# Reading a nanobody interface through its mutants

The target was 3-hydroxyacyl-ACP dehydratase from Streptomyces.

Target sequence: MTAPSVSLLGLEPRSVLRDGGAVTARATVDPGHEVFPGHYPGFPVLPGVCLIEYADRSILFDQRRLDRERELVAVDRCRFRAPVFPGDELTLRVEYADGDDAAPELRSDVVVSTGRGRVAELRLRHRTVATGAGR

Starting nanobody, numbered sequentially rather than by an antibody scheme: QVQLVESGGGLVQAGGSLRLSCAASGRTFSIFLMGWYRQAPGKQRELVAAIFLIGTAKYGDFVKGRFTISRGNAKNTVYLQMNSLSVEDTAVYYCAAKTVDDIEGVVRIYKDFNYWGQGTQVTVSS

Structure prediction before any mutation:
Amino acid sequence: MTAPSVSLLGLEPRSVLRDGGAVTARATVDPGHEVFPGHYPGFPVLPGVCLIEYADRSILFDQRRLDRERELVAVDRCRFRAPVFPGDELTLRVEYADGDDAAPELRSDVVVSTGRGRVAELRLRHRTVATGAGR
Amino acid sequence: QVQLVESGGGLVQAGGSLRLSCAASGRTFSIFLMGWYRQAPGKQRELVAAIFLIGTAKYGDFVKGRFTISRGNAKNTVYLQMNSLSVEDTAVYYCAAKTVDDIEGVVRIYKDFNYWGQGTQVTVSS
Repeated sequence: MTAPSVSLLGLEPRSVLRDGGAVTARATVDPGHEVFPGHYPGFPVLPGVCLIEYADRSILFDQRRLDRERELVAVDRCRFRAPVFPGDELTLRVEYADGDDAAPELRSDVVVSTGRGRVAELRLRHRTVATGAGR
Repeated sequence: QVQLVESGGGLVQAGGSLRLSCAASGRTFSIFLMGWYRQAPGKQRELVAAIFLIGTAKYGDFVKGRFTISRGNAKNTVYLQMNSLSVEDTAVYYCAAKTVDDIEGVVRIYKDFNYWGQGTQVTVSS
């Protein structure tokens, strides 16, 4: 299953770098995204929930490079600190919890920033998905 | 608040197709996830498909490529295209939405949806 990536907020996790137990992802918020005319007319702001999906995509991208299929199952913490505007450069930093031994769930601490500072803090849980099911 | 209105249910022959629609109104940009659940008599409600605001989608295992969830371009409407229907797909289909603000407790992604539609009956005859 795939969603169209071309019409999204430009939040493709193509710049996803690993450094030990930490991951950094970068993206640009596409000013032309269809969400902005409705949120809000004359005052475009990215809905905060898009940052959760961006973090999920970045984690899944990173994990698939390690041949690990994951699925987001819970948000344990979510704080939106500041608005995100069209054209902002997002930097996402993910730190996975210790315990690499085959734990049934992956716990992730995520901080999202722009050039103006921290905009969100998230704590996510992913479960391991059996490979080969596809879909 | 968010209100959800389903349409598109009905009676269809096995092997046929239906397209369900769900229109959301109200505070729609707080919606993190929209989707479809179904419930057959005597069974628990089960996930059919869900789609995130950016467009990532998830499907229940029983779907096996037969259904497609999508989002309307200019409207807060979610569609479920159902193809190759069989008698086992007979159920009430519910639109659901989940909103997320600051979180101090655990929010389970595919459970505990905040908002539900009234449901639309899909009946597949053999």

All structures and outcomes here were computed, and none was checked by experiment.

## Mutant 1

Per the model, Asp102Ile/Val107His in the binder's CDR3 probably impaired recognition severely. Asp102 had rested against target Arg79 and hydrogen-bonded to the Phe80 backbone, while Val107 had paired backbones with target Val75. The mutant could not be placed reliably. Isoleucine cannot make aspartate's hydrogen bond, but either replacement could have been responsible.

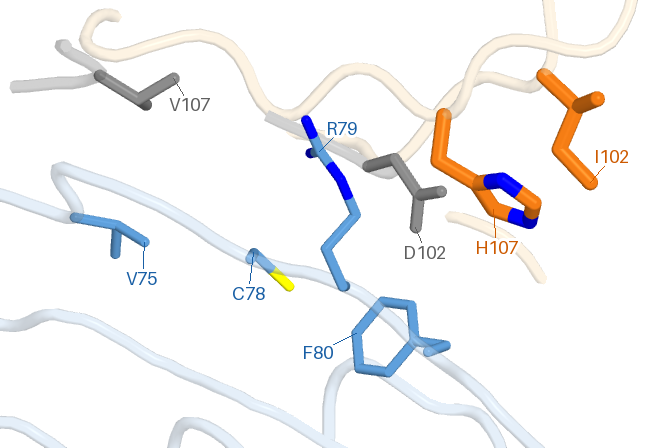
Asp102Ile/Val107His overlaid on the earlier pose near target Val75, Arg79 and Phe80, with old side chains gray, new ones orange and target residues blue. Throughout, dashed lines are the polar contacts of just the one model drawn; the text follows the consensus of the predictions, so the two can differ.

## Mutant 2

With Ile103Tyr/Ile109Val applied, binding was expected to stay about the same, and the start remained the working design. Val109 preserved the contacts with target Leu72, Val73 and Ala74. Tyr103 only grazed target Cys78, giving up isoleucine's backbone bond there and its packing against Val75 and Arg77. The contacts did not explain why this cost so little.

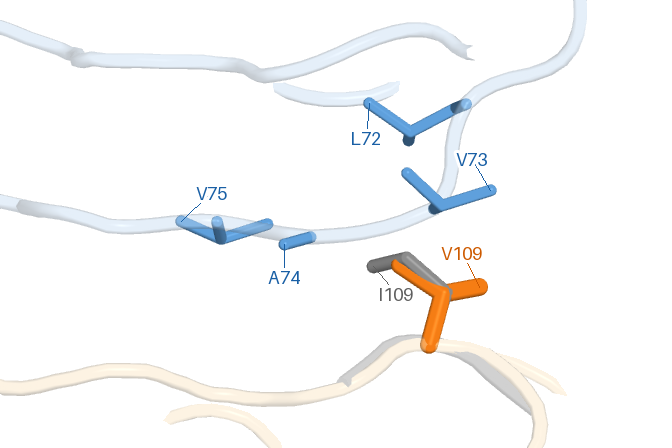
Ile109Val beside target Leu72, Val73 and Ala74.

## Mutant 3

Phe29Leu/Gly105Asn brought predicted binding down against the working design. Phe29 in CDR1 had lain against target Gly38 and His39, whereas Gly105 in CDR3 had only brushed target Val75 and Asp76. No dependable pose emerged. Losing either the flat ring or glycine's flexibility may have mattered.

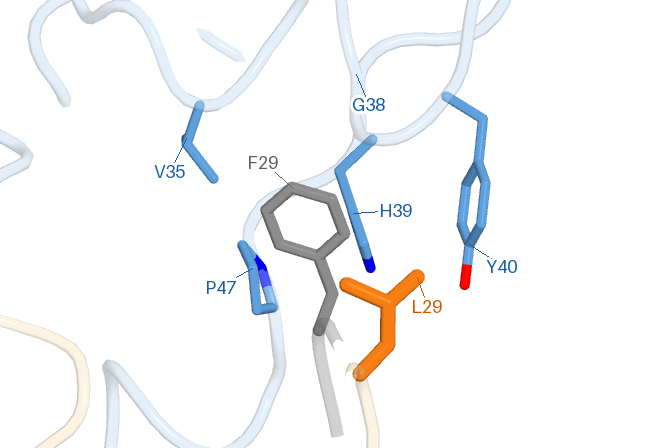
Phe29Leu near target Gly38 and His39.

## Mutant 4

The model indicated that Phe32Tyr/Gly55Tyr probably harmed recognition greatly. Phe32 in CDR1 had met the nonpolar target residues Val49 and Ile52, and Gly55 in CDR2 had sat just within reach of target Glu53. The mutant's placement was uncertain, so a buried hydroxyl or a crowded CDR2 remained only possibilities.

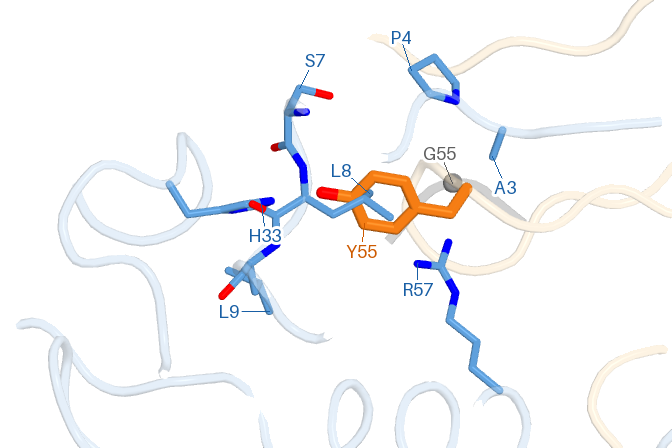
Gly55Tyr overlaid on the earlier pose near target Leu8, Leu9 and Arg57.

## Mutant 5

When Ile103Val/Tyr110Ala was applied, binding was expected to weaken sharply. Ile103 had covered target Val75, Arg77 and Cys78, and Tyr110 had leaned on target Glu71. Both replacements shortened CDR3 side chains, plausibly removing packing along the target's strands, though no trustworthy pose confirmed this.

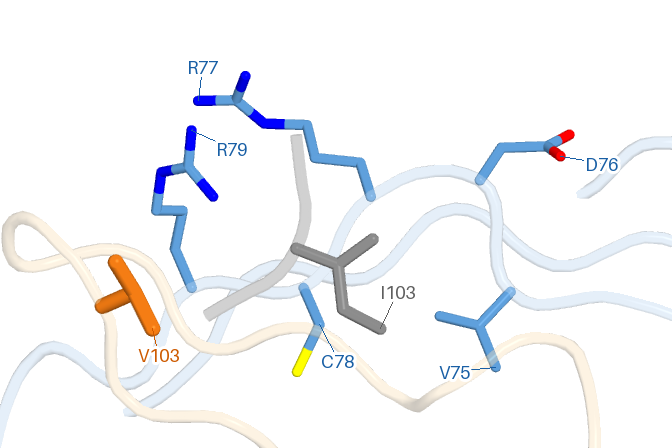
Ile103Val overlaid on the earlier pose near target Val75, Arg77 and Cys78.

## Mutant 6

Val100Leu/Val107Leu lowered computed binding relative to the working design. In CDR3, Leu100 reached target Val49 and Phe80 as well as Ile52, and Leu107 added packing against target Val75. However, binder Phe32 lost target Ile52, and binder Ile103 lost target Val75. The larger side chains may have displaced their neighbours.

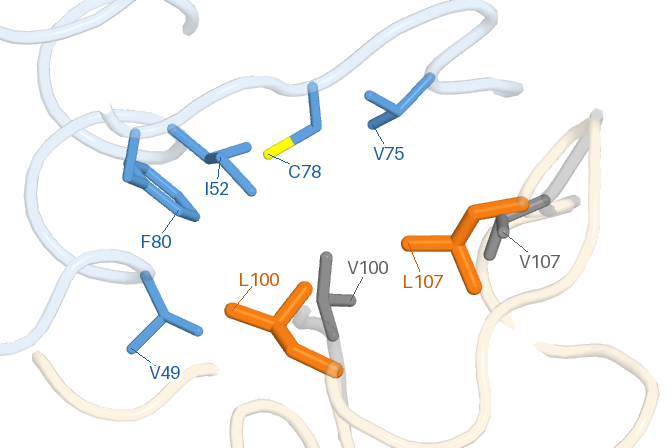
Val100Leu/Val107Leu among target Val49, Ile52, Val75 and Phe80.

## Mutant 7

Per the model, Leu53Val/Ile54Lys probably impaired recognition. In CDR2, Leu53 had contacted target Pro47 and Cys50, while Ile54 had nestled among target Leu8, Leu9, Cys50, Glu53 and Arg57. The new arrangement was unresolved. Valine's shorter reach or lysine's positive charge near Arg57 could have contributed.

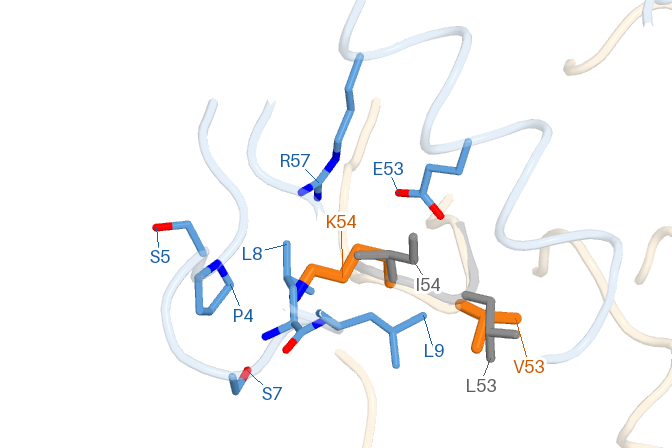
Leu53Val/Ile54Lys overlaid on the earlier pose near target Leu9, Glu53 and Arg57.

## Mutant 8

With Tyr59His/Ile103Tyr, binding was expected to weaken, and no reliable pose was found. Binder Tyr59 had made no lasting target contact. Since Tyr103 had been tolerated in mutant 2, His59 may have disturbed CDR2 indirectly, although that earlier mutant also carried Val109.

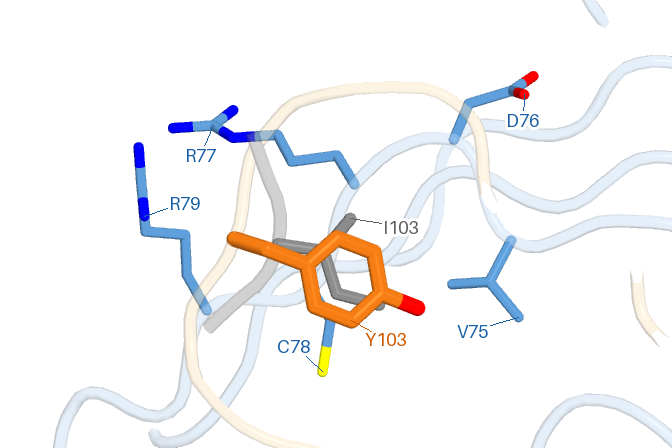
Ile103Tyr beside target Val75, Arg77 and Cys78.

## Mutant 9

Phe52Tyr/Asp102Trp sent predicted binding far below that of the working design. Phe52 in CDR2 had rested on target Glu53. The mutant had no well-defined placement, but tryptophan, like isoleucine in mutant 1, removed the small acidic group beside target Arg79 and Phe80, suggesting a shared cause.

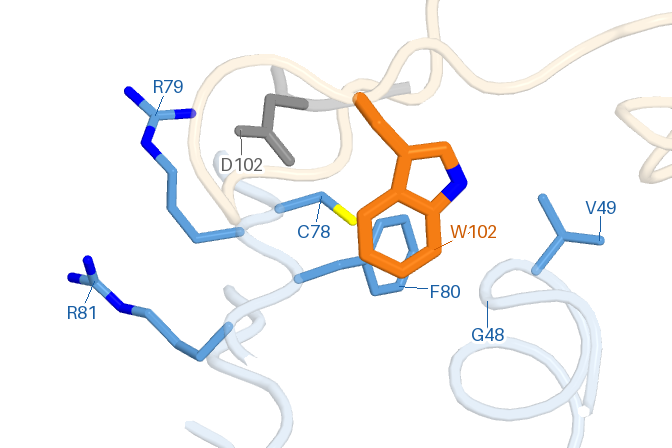
Asp102Trp overlaid on the earlier pose near target Arg79 and Phe80.

## Mutant 10

According to the model, Phe52His/Arg108Tyr probably damaged recognition severely. Binder Arg108 had only skimmed target Val73 and Ala74, so the smaller, more polar ring facing target Glu53 was a reasonable suspect. Without a dependable pose, an effect of Tyr108 on CDR3 shape remained possible too.

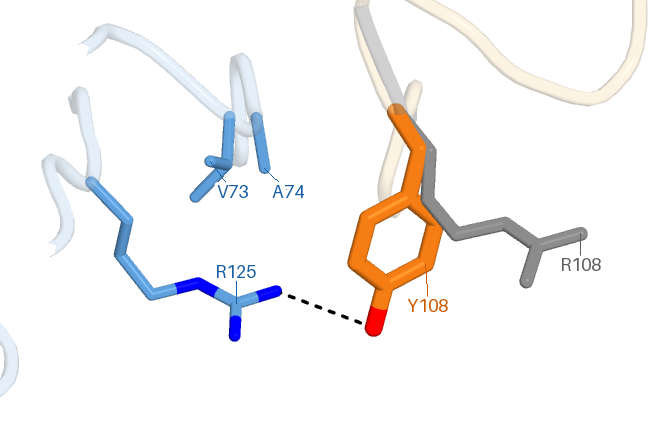
Arg108Tyr near target Val73, Ala74 and Arg125.

## Mutant 11

When Phe52Trp/Val106Thr was applied, binding was expected to strengthen, and this mutant became the working design. The broader Trp52 ring reached target Ile52 and Leu72 in addition to Glu53. Thr106, similar in size to the loosely engaged valine, supplied a hydroxyl and hydrogen-bonded to target Asp76. Either could have helped. Elsewhere, binder Val100 gained target Val49, while binder Phe32 lost target Ile52.

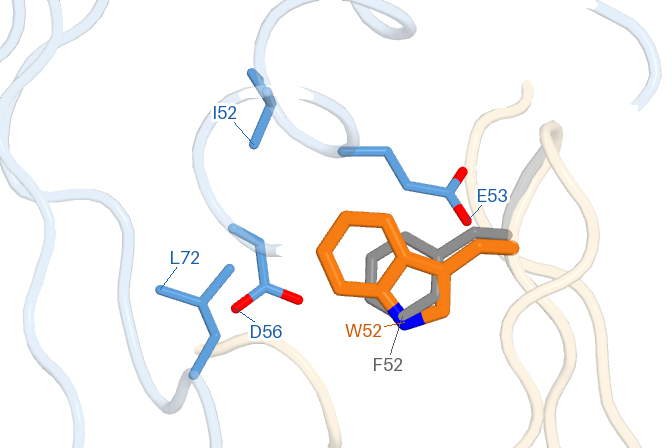
Phe52Trp beside target Ile52, Glu53 and Leu72.

## Mutant 12

Ile103Arg/Tyr110Leu reduced predicted binding against the new working design. Arg103 kept the backbone bond to target Cys78 and added a hydrogen bond with Arg79, but lost isoleucine's packing. Leu110 scarcely reached target Glu71, and binder Trp52 lost target Ile52 and Leu72. The gains, including renewed contact between binder Phe32 and target Ile52, apparently did not compensate.

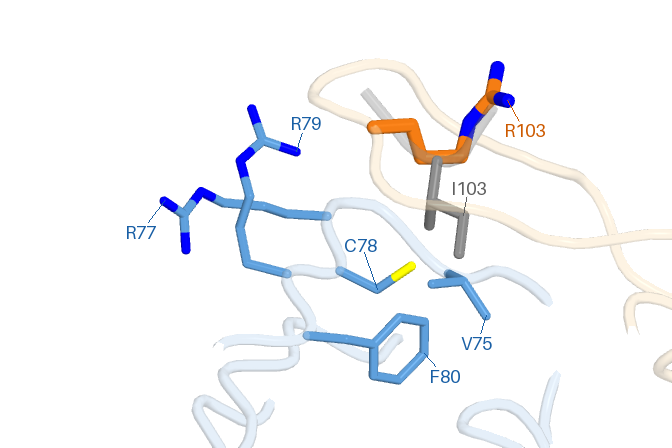
Ile103Arg near target Arg77, Cys78 and Arg79.

## Mutant 13

Per the model, Ile54Gly/Arg108Glu probably left recognition intact, and the pair was not carried forward. Gly54 shed isoleucine's packing but kept its backbone bond to target Glu53. Binder Leu53 picked up target Leu9, perhaps compensating, and Glu108 stayed peripheral. A large hydrophobic side chain at binder position 54 thus seemed dispensable.

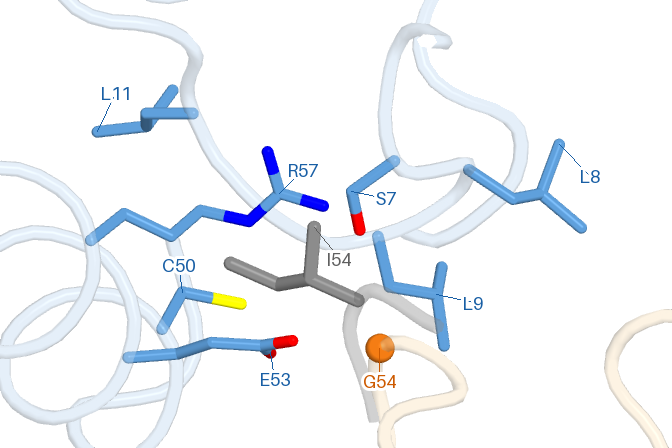
Ile54Gly near target Leu9, Cys50 and Glu53.

## Mutant 14

With Ile54Asp/Val100Leu applied, binding was expected to strengthen, and both replacements entered the working design. Asp54 formed a salt bridge with target Arg57, which may have offset its closeness to the negative Glu53. Leu100 contacted target Ile52 and Val75 instead of Val49. The pose shifted, bringing binder Phe29 onto target Val35 and taking binder Leu53 off target Pro47. Leu100 had accompanied a decline in mutant 6, so its own contribution was unclear.

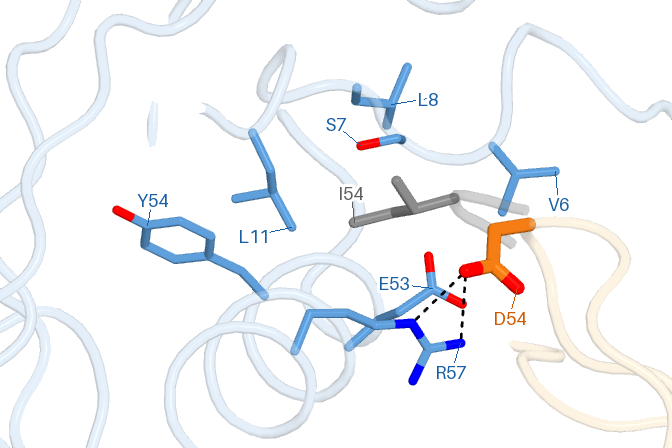
Ile54Asp beside target Val6, Glu53 and Arg57.

## Mutant 15

Phe29Arg/Ile31Thr put computed binding far below that of the working design. Phe29 had covered target Val35, Gly38 and His39, whereas Arg29 merely brushed His39 and Tyr40. Binder position 31 stayed marginal. The pose moved, and binder Tyr110 lost its packing against target Glu71, suggesting that the CDR1 ring had helped orient the nanobody.

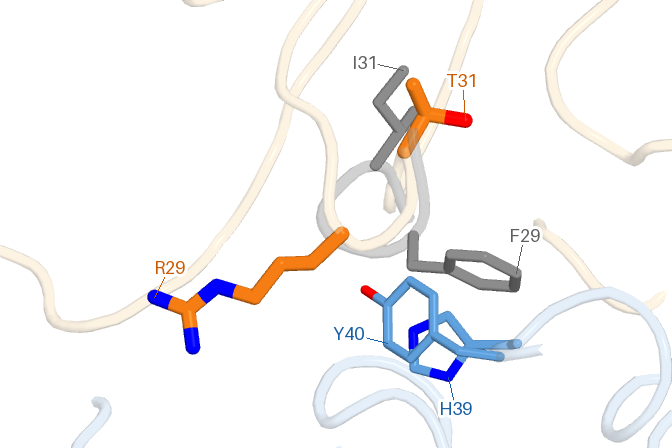
Phe29Arg/Ile31Thr near target His39 and Tyr40, with the old binder overlaid on the new pose.

## Mutant 16

The model indicated that Trp52Phe/Lys98Leu probably enhanced recognition, making this the working design. The restored Phe52 only grazed target Glu53 and Arg57, and binder position 98 made no steady target contact before or after. The benefit may have been indirect: in CDR1, Phe29 gained target Pro47 and Phe32 gained target Ile52 and Glu53, although binder Leu100 lost target Val75.

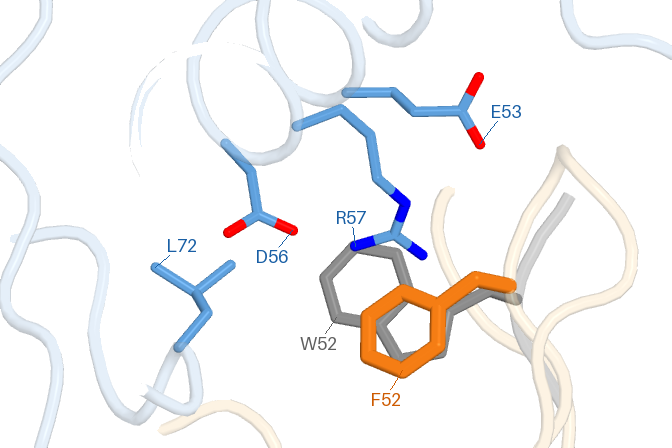
Trp52Phe near target Glu53, Arg57 and Leu72.

## Mutant 17

When Asp102Phe/Thr106Asp was applied, binding was expected to weaken greatly. The original side chains had hydrogen-bonded to the target's Phe80 backbone and Asp76, respectively. No reliable pose remained, but phenylalanine lacks a polar group, and Asp106 would plausibly have been repelled by Asp76.

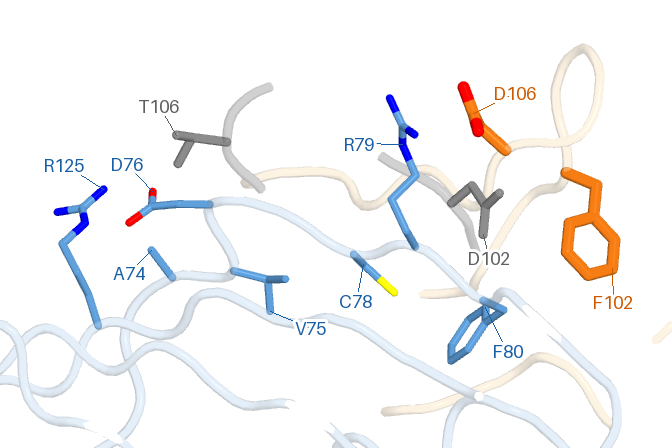
Asp102Phe/Thr106Asp overlaid on the earlier pose near target Asp76, Arg79 and Phe80.

## Mutant 18

Leu53Lys/Asp54Lys drove predicted binding far down against the working design. Lys53 still touched target Val49 but lost its contacts with Val6 and Glu53. Lys54 exchanged the salt bridge to target Arg57 for a close approach of like charges. Both positions lost their backbone bonds to target Glu53, so repulsion and lost bonding probably acted together.

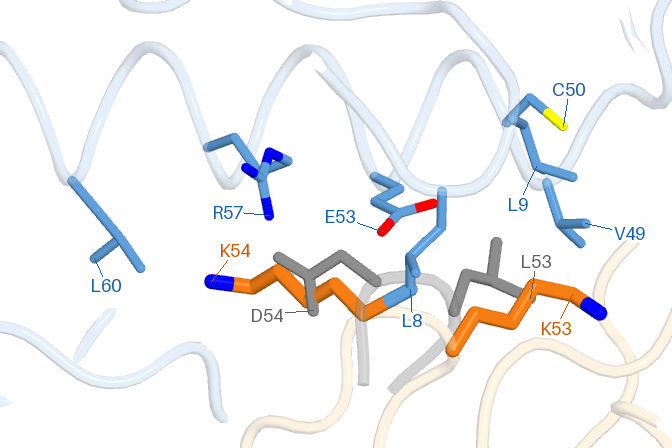
Leu53Lys/Asp54Lys near target Val49, Glu53 and Arg57.

## What the target wanted from a binder

Mutant 16 was the best design overall, with predicted binding far better than the start. Its net replacements were Ile54Asp/Lys98Leu/Val100Leu/Val106Thr.

Final sequence: QVQLVESGGGLVQAGGSLRLSCAASGRTFSIFLMGWYRQAPGKQRELVAAIFLDGTAKYGDFVKGRFTISRGNAKNTVYLQMNSLSVEDTAVYYCAALTLDDIEGTVRIYKDFNYWGQGTQVTVSS

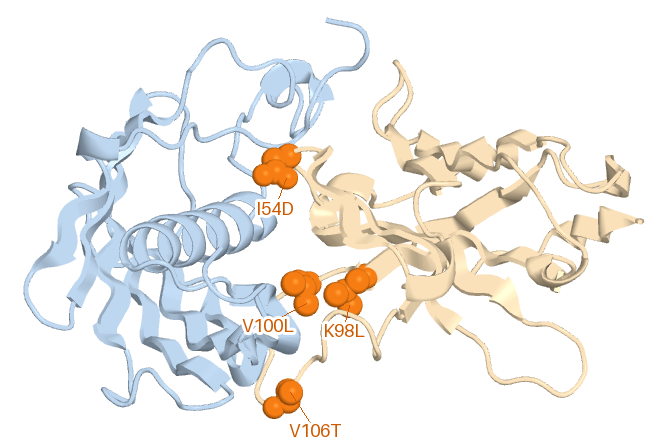
The final complex, with the target pale blue, the binder pale orange and side chains differing from the start as orange spheres.

The predictions favored a CDR3 running along the target's strands, with the backbones of Ile103, Val107 and Ile109 bonded to target Cys78, Val75 and Val73. Around these they favored acidic Asp102 and Glu104 beside target Arg79, a neutral hydroxyl at 106 for target Asp76, and Tyr110 and Lys58 against target Glu71.

Over the target's helices, they favored aromatic Phe29 against Gly38 and His39, and hydrophobic binder residues Phe32, Leu53 and Leu100 around target Val49 and Ile52. An aspartate at binder position 54 suited target Arg57. Binder position 52 accepted phenylalanine or tryptophan, and Leu98 may have given indirect support.

The predictions disfavored mutants that replaced binder Phe29 or Tyr110, made position 102 hydrophobic, put tyrosine or histidine at 52, introduced lysine at 53 or 54, or placed an acid at 106. Because replacements always came in pairs, each single-position preference remained an inference.